# Editing a nanobody against a Marinobacter acyltransferase domain

The surface this nanobody covers is largely greasy, with helices on one side, an extended N-terminal stretch on the other and a glutamate at its edge. It belongs to the UDP-3-O-[3-hydroxymyristoyl] glucosamine N-acyltransferase non-repeat region domain-containing protein from Marinobacter. All structures and binding effects here are computed, not measured, and could be mistaken.

Target sequence: MELTMTKRSYRLGDIASELGAELKGNPDTEINGLATLQAASPGQIAFLANPSYGRYLTETSASAVILSQSTADQCPTNVLLLDNPYLAMLA

Starting nanobody: DVQLVESGGGVVQPGGSLRLSCVASGYTYRFNYMGWYRQAPGKEREKVAHIISDIFTAYADSAKGRFTISRDESKNTVYLQMNSLRPEDTAAYYCRADSGRYGTYYWGQGTLVTVSS

Structure prediction before any mutation:
């Protein structure tokens, strides 16, 4: 099953509020798509649920990354912090 | 004590529509993940659709373009609008809700959908 967004565009702050995530970054960032961490482009949100994929975190072109607290300091862009059970649901 | 109660099932002709509802009662956690599953006689239970915090949705290939999952923004209620129903959609439909925060999840009792001429 492929995960998609219910609207064409979301404000990042609104995504954070709906998920119950802590946002580190600009809440006015526009998010218009979803992709994997290694495939993401500007305007897209990505997630890091499997720690073995953490190597892609520093090179991603995503406008925001959903991840756990343990990897947040490595992220070069906006961060949404979620507990690991929620991250697993996004994958 | 959390309970999920499905409703809206019934008998409908091919090409018809049904709207399923699932209401969470008892303990009132906000469930970030809610989904619909189905089980036809002699088959394994399969996921039909899920919704995460009203932002993200996913559908099984068999449901895409015909079924729509949605939530009531103010309540612990999830819906499945089923259009263009086919005989192969005949199954018991089950609601699932995951809190995510404590790793707990709940299933409903099911509502029967029969698509037959």
């Amino acid at each position: 099953m492929e995960l998609t967004m219910t609207k064409r565009s979301y404000r990042l702050g609104d995504i954070a509020s709906e998920l119950g995530a802590e946002l580190k970054g600009n809440p006015d960032t526009e998010i218009n798509g979803l992709a994997t961490l290694q495939a993401a482009s500007p305007g897209q949100i990505a997630f890091l649920a499997n720690p073995s994929y953490g190597r892609y975190l520093t090179e991603t072109s995503a406008s925001a990354v959903i991840l756990s607290q343990s990897t947040a300091d490595q992220c070069p862009t906006n961060v949404l912090l979620l507990d690991n059970p929620y991250l697993a649901m996004l994958a | 004590d959390v309970q999920l109660v499905e409703s809206g099932g019934g008998v409908v002709q091919p090409g018809g529509s049904l709207r399923l509802s699932c209401v969470a009662s008892g303990y009132t956690y906000r469930f970030n993940y809610m989904g619909w599953y189905r089980q036809a006689p002699g088959k394994e239970r399969e996921k039909v659709a899920h919704i995460i915090s009203d932002i993200f949705t996913a559908y099984a290939d068999s449901a895409k373009g015909r079924f729509t999952i949605s939530r009531d923004e103010s309540k612990n209620t999830v819906y499945l609008q089923m259009n263009s129903l086919r005989p192969e959609d005949t199954a018991a439909y089950y609601c699932r809700a995951d809190s995510g925060r404590y790793g707990t999840y709940y299933w409903g009792q099911g509502t029967l959908v029969t698509v037959s001429s």

Numbering runs sequentially along each chain, without an antibody scheme. Each round edits the reference, the best nanobody so far, and edits carry forward only when a variant replaces it.

## Round 1

We begin in CDR2 with D to N at position 54 and F to Y at position 56. D54's backbone hydrogen-bonds to target T6, and its charge sits near target E18. F56 rests against target M5, L19 and L34.

The predicted binding outlook is strongly negative, with no reliable pose. Burying a hydroxyl among greasy residues may cost more than removing a charge repulsion gains.

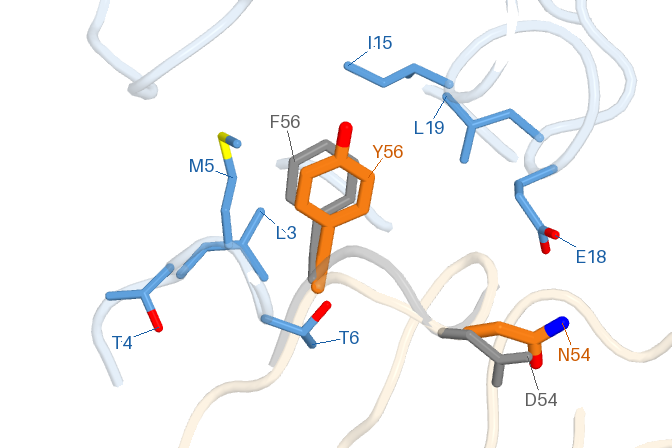
The edits at positions 54 and 56, overlaid on the earlier pose near target M5, T6, E18 and L19, with old side chains gray, new ones orange and target residues blue. Throughout, dashed lines are the polar contacts of just the one model drawn; some don't hold up in repeat predictions, and the text doesn't count them.

## Round 2

The edits are Y to R at position 59, which grazes target M1, and D to S at position 98, which lies against target M89.

The variant should bind less tightly than the reference, the prediction says. R59 gains a backbone hydrogen bond with target E2 and S98 still meets M89, but binder N32 loses its hold on target Y86. That loss may outweigh the gains.

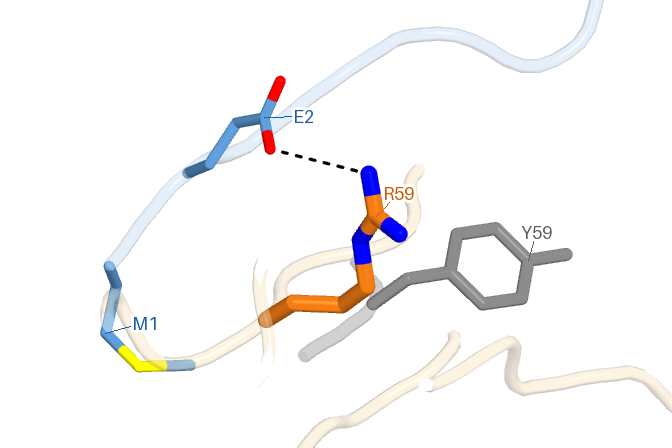
Y to R at position 59, beside target M1 and E2.

## Round 3

Next come H to I at position 50 and T to P at position 57. H50 skims target M1 and L3. T57 pairs backbone to backbone with target T4 and leans on T6.

The predicted affinity class is severely compromised, and no convincing complex emerges. Proline lacks a backbone NH and could break the pairing, though I50 may contribute.

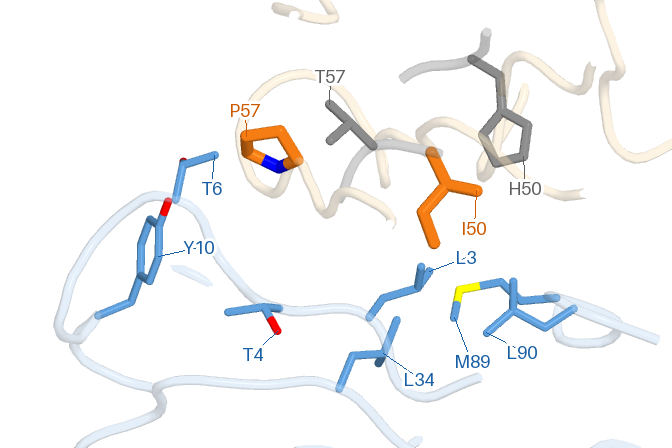
The edits at positions 50 and 57, near target L3, T4 and T6.

## Round 4

The lone edit is T to V at position 57, the residue that lies along target T4 and T6.

In the model, it appears to improve binding, and V57 enters the reference. It keeps both contacts and adds a backbone hydrogen bond to T4, while binder N32 loses its bond to target Y86. Valine's branched, nonpolar side chain probably suits this extended backbone.

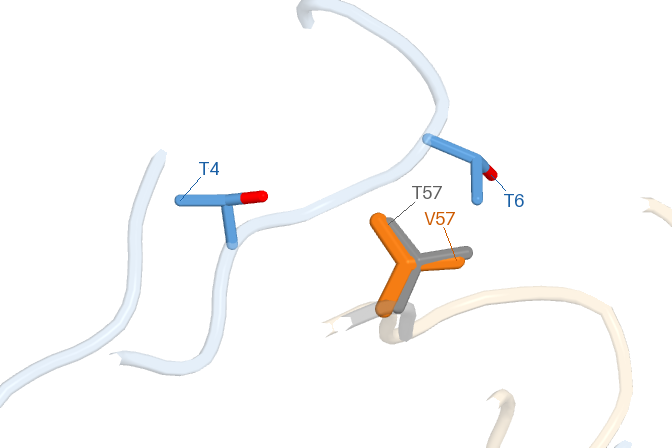
T to V at position 57, with target T4 and T6.

## Round 5

In CDR3 we try G to Y at position 103, where glycine has no lasting contact with the target.

The computed outlook is neutral, so the reference stands. The new ring settles against target P85, a natural partner for an aromatic, but this seems to add little.

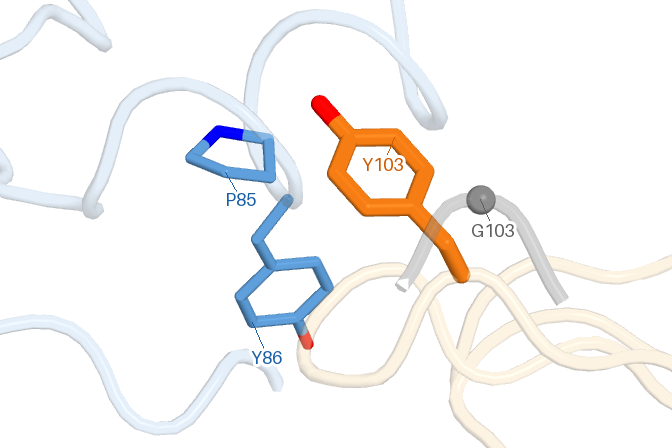
G to Y at position 103, near target P85 and Y86.

## Round 6

This round makes one edit, Y to Q at position 59. The tyrosine only brushes target M1.

The variant is expected to bind less tightly than the reference. Q59 skims target M1 and E2, so the contacts hardly explain the drop. Perhaps the tyrosine supports the nanobody's own structure.

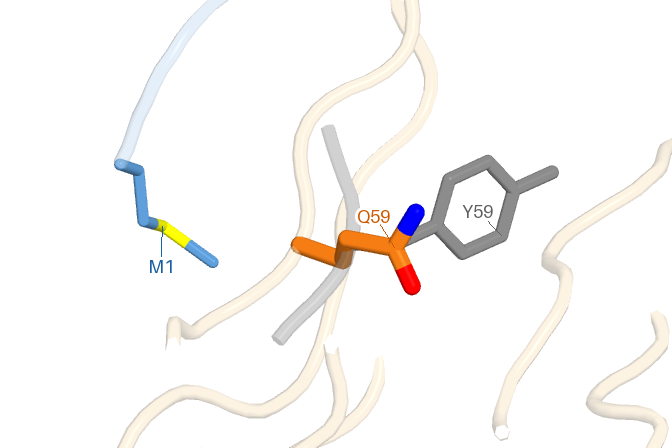
Y to Q at position 59, beside target M1.

## Round 7

The edits are A to V at position 58, G to L at position 100 and G to A at position 103. A58 nestles against target M1 and L3, G100 grazes target N84 and Y86, and G103 has no stable partner.

Predicted affinity is badly compromised, with no dependable pose. Added bulk at 58 or 100 could crowd the interface, but the effects cannot be separated.

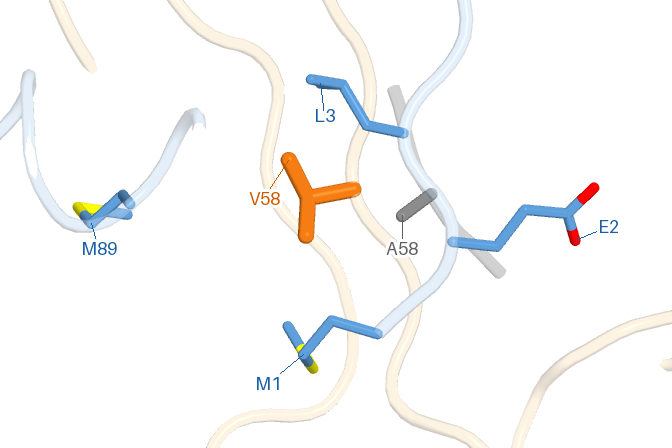
A to V at position 58, near target M1, L3 and M89.

## Round 8

We change F to D at position 56, where the ring sits among target L3, M5 and L34.

This appears to impair binding drastically in the model, which finds no trustworthy pose. Aspartate probably fails on two fronts, leaving a greasy hollow unfilled and putting a charge inside it.

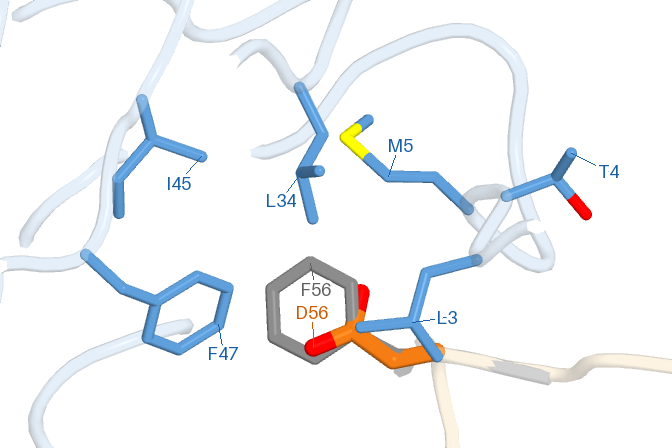
F to D at position 56, overlaid on the earlier pose among target L3, M5 and L34.

## Round 9

Here the edits are S to N at position 53 and G to E at position 100. S53 hydrogen-bonds to the backbone of target E18, and G100 lightly touches target N84 and Y86.

The predicted outlook is strongly negative, and the pose is uncertain. Both variants that replace G100 have fared badly, so that glycine may matter, although neither isolates it.

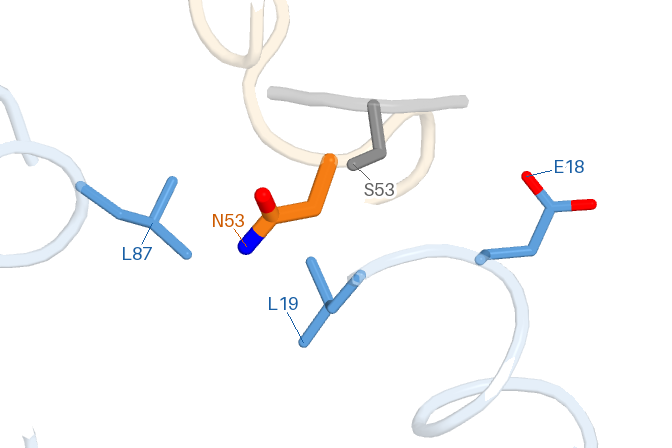
S to N at position 53, overlaid on the earlier pose near target E18 and L19.

## Round 10

We pair I to F at position 52 with D to G at position 54. I52 brushes target L3 and L19, while D54 bonds through its backbone to target T6 and sits near E18.

The variant is predicted to bind about as well as the reference, which stays. F52 reaches target L19, L82, N84 and L90, and G54 keeps the T6 bond without the charge. The contacts do not explain why these apparent gains bring no benefit.

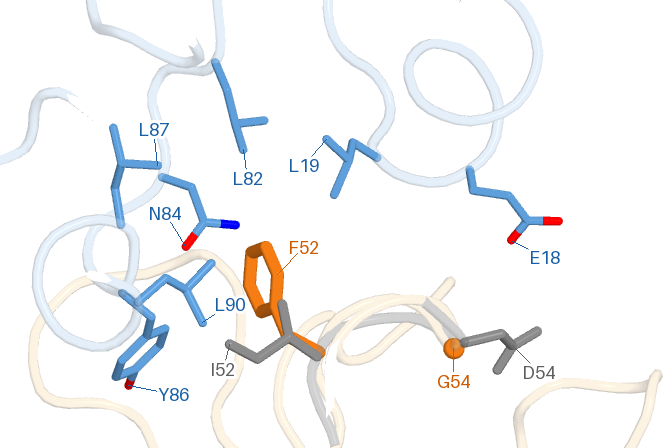
The edits at positions 52 and 54, near target E18, L19, L82 and L90.

## Round 11

The edits are S to G at position 53 and D to S at position 54. S53 bonds to target E18's backbone, and D54 bonds to target T6 while facing E18's like charge.

The predicted affinity class is improved, and both edits join the reference. G53 only grazes E18, but S54's backbone now bonds to target T6, Y10 and E18, and binder N32 bonds to target L19's backbone. Together, the edits may ease repulsion and let the loop settle.

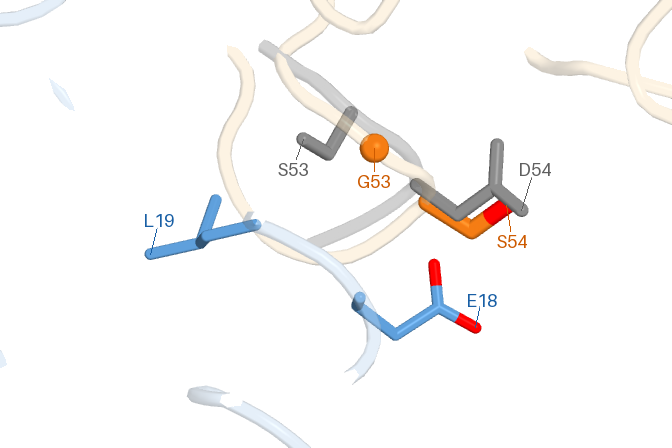
The edits at positions 53 and 54, beside target E18 and L19.

## Round 12

Next are G to E at position 53 and I to Y at position 55. G53 skims target E18. I55 makes backbone bonds to target T6 and fits against Y10, I15 and E18.

The pair appears to impair modelled binding severely, leaving no credible pose. E53 could repel E18, and tyrosine may be too large for the isoleucine's niche.

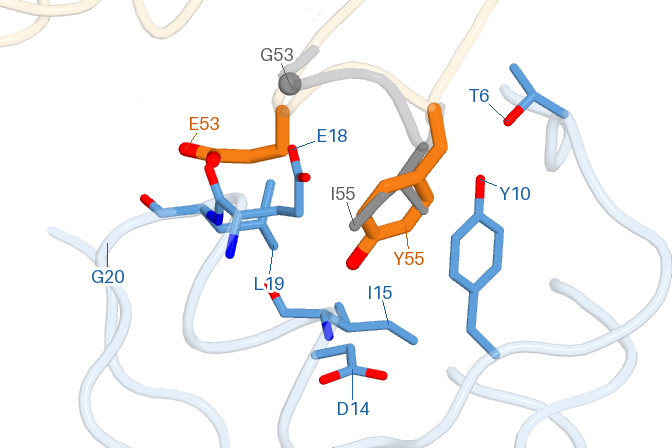
The edits at positions 53 and 55, overlaid on the earlier pose near target Y10, I15 and E18.

## Round 13

We combine Y to K at position 33, in CDR1, with F to Y at position 56. Y33 rests on target M89, and F56 contacts target L3, M5, L19, L34, I45 and I66.

The computed outlook is strongly negative. K33 still meets M89, but Y56 keeps only M5, L19 and L34. New salt bridges, from binder R30 to target E18 and binder R101 to target D83, do not compensate. Suspicion falls again on the hydroxyl, though lysine may share the blame.

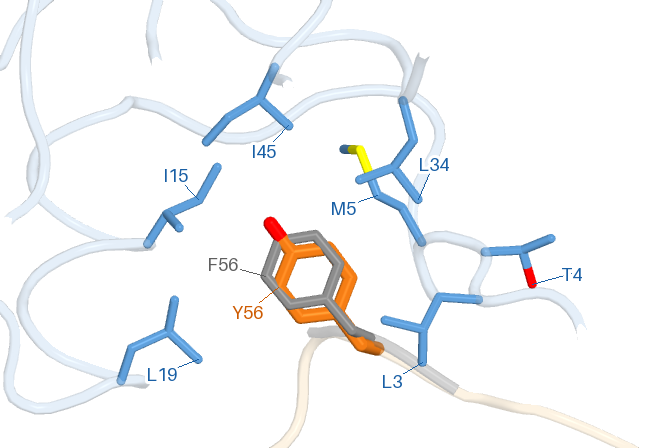
F to Y at position 56, among target L3, M5, L19 and L34.

## Round 14

The edits are I to T at position 52, F to K at position 56 and Y to K at position 59. I52 lies against target L3 and L90, F56 fills the hollow around target M5 and L34, and Y59 grazes target M1.

The variant is expected to bind far less tightly than the reference, and has no settled pose. All three edits add polarity, and a buried charge at 56 is a likely culprit.

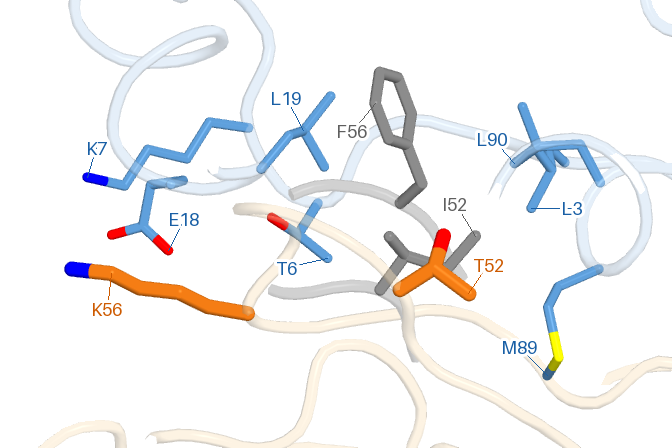
The edits at positions 52 and 56, overlaid on the earlier pose near target L3, L19 and L90.

## Round 15

We try S to T at position 54 and Y to G at position 59. S54's backbone bonds to target T6, Y10 and E18, while Y59 just reaches target M1.

Predicted affinity is heavily compromised. T54 trades the Y10 bond for a side-chain bond to E18, G59 skims target M1 and E2, and binder F56 loses target I45. These shifts seem small for such a drop, so losing the tyrosine may again matter.

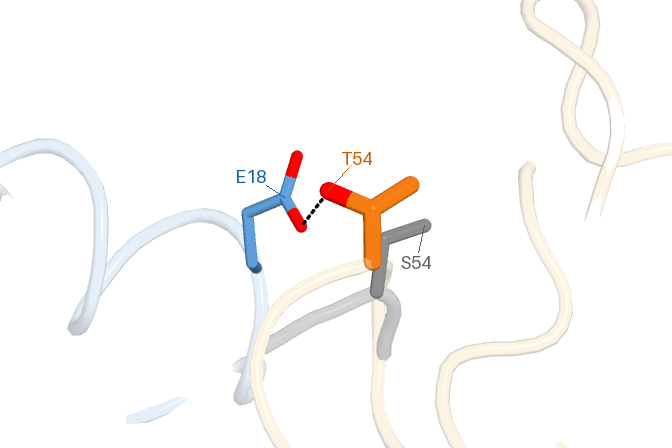
S to T at position 54, beside target E18.

## Round 16

The edits are I to Y at position 55, V to I at position 57 and R to G at position 101. I55 sits against target Y10, I15 and E18, V57 pairs with target T4, and R101 brushes target Y86.

They appear to impair binding greatly in the prediction, which yields no secure pose. Y55 is shared with round 12, suggesting crowding there without proving it.

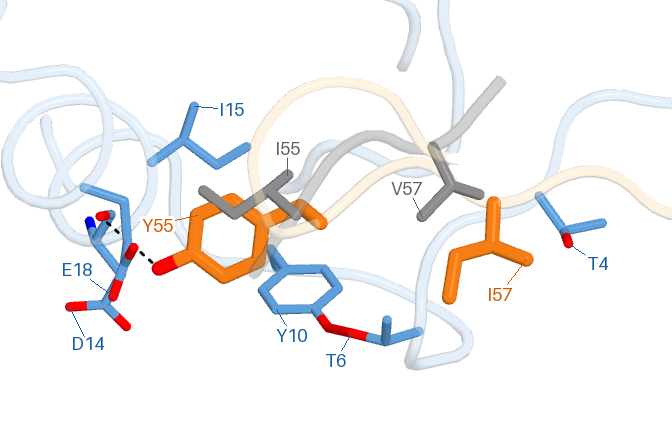
The edits at positions 55 and 57, near target T4, T6, Y10 and I15.

## Round 17

Here we make S to G at position 54 and R to E at position 101. S54 bonds to target T6, Y10 and E18, and R101 has only slight contact with target Y86.

The predicted outlook is neutral, and the reference is unchanged. G54 retains just the T6 bond, E101 grazes target P85, and binder F56 loses target I45. Neither the extra bonds at 54 nor the positive charge at 101 seems essential.

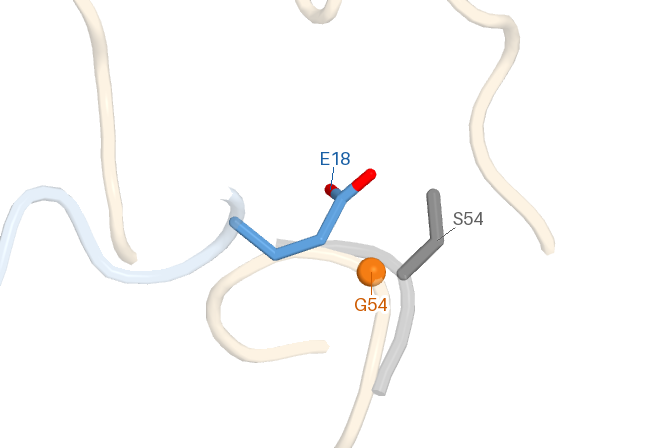
S to G at position 54, beside target E18.

## Round 18

The edits are Y to M at position 33, G to R at position 53 and G to Y at position 103. Y33 lies on target M89, G53 skims target E18, and G103 has no regular contact.

The variant is predicted to bind more tightly than the reference, and all three edits are kept. M33 stays on M89, and Y103 meets target P85. R53 lies along target E18 and L19, hydrogen-bonding to E18's backbone and to target Y86. Binder R30 gains a salt bridge to E18 as binder K75 loses one.

Arginine's reach across the site is a plausible benefit, and Y103 alone was neutral earlier, but no single edit can claim the gain.

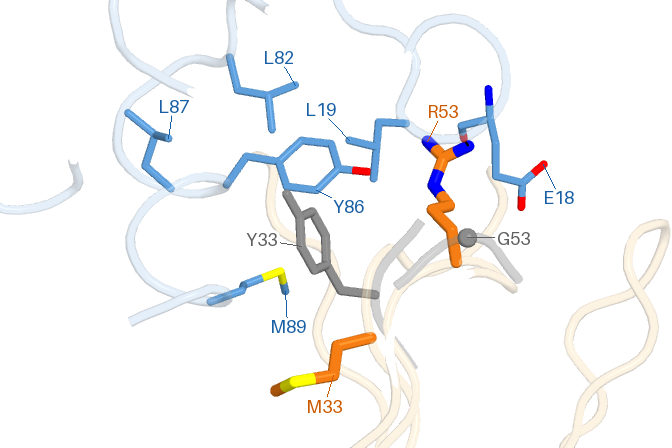
The edits at positions 33 and 53, near target E18, L19, Y86 and M89.

## What this target wants

The best design comes from round 18 and carries M33, R53, S54, V57 and Y103. It has a confidently modelled interface and is predicted to bind far better than the start.

Final nanobody: DVQLVESGGGVVQPGGSLRLSCVASGYTYRFNMMGWYRQAPGKEREKVAHIIRSIFVAYADSAKGRFTISRDESKNTVYLQMNSLRPEDTAAYYCRADSGRYYTYYWGQGTLVTVSS

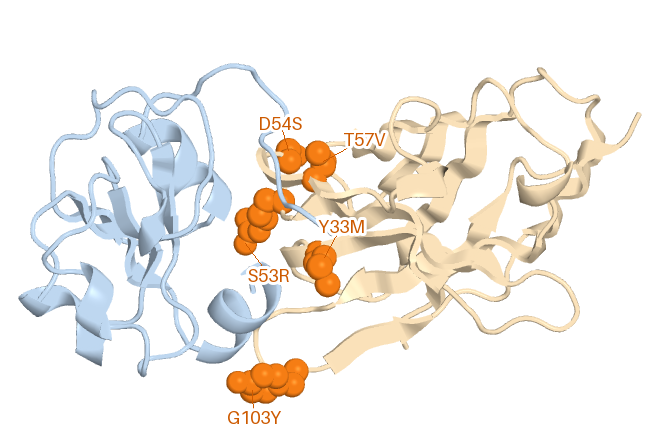
The whole final complex, with the target pale blue, the binder pale orange and side chains that differ from the start as orange spheres.

The predictions favor an interface carried by CDR2. They prefer phenylalanine at binder position 56, in the hollow around target M5, L19 and L34. On either side, isoleucine at 55 and valine at 57 pair their backbones with target T6 and T4. Position 52 suits a hydrophobic residue, and 54 a small, uncharged one such as serine or glycine. Near the target's helices, the favored combination is arginine at 53 spanning target E18 and Y86, methionine at 33 on target M89 and tyrosine at 103 on target P85.

The predictions argue most clearly against charge at 56 and against replacing binder Y59, despite its slight contact. On evidence from combined edits only, they also discourage tyrosine at 55 or 56, proline at 57, glutamate at 53 and extra bulk at 58 or 100.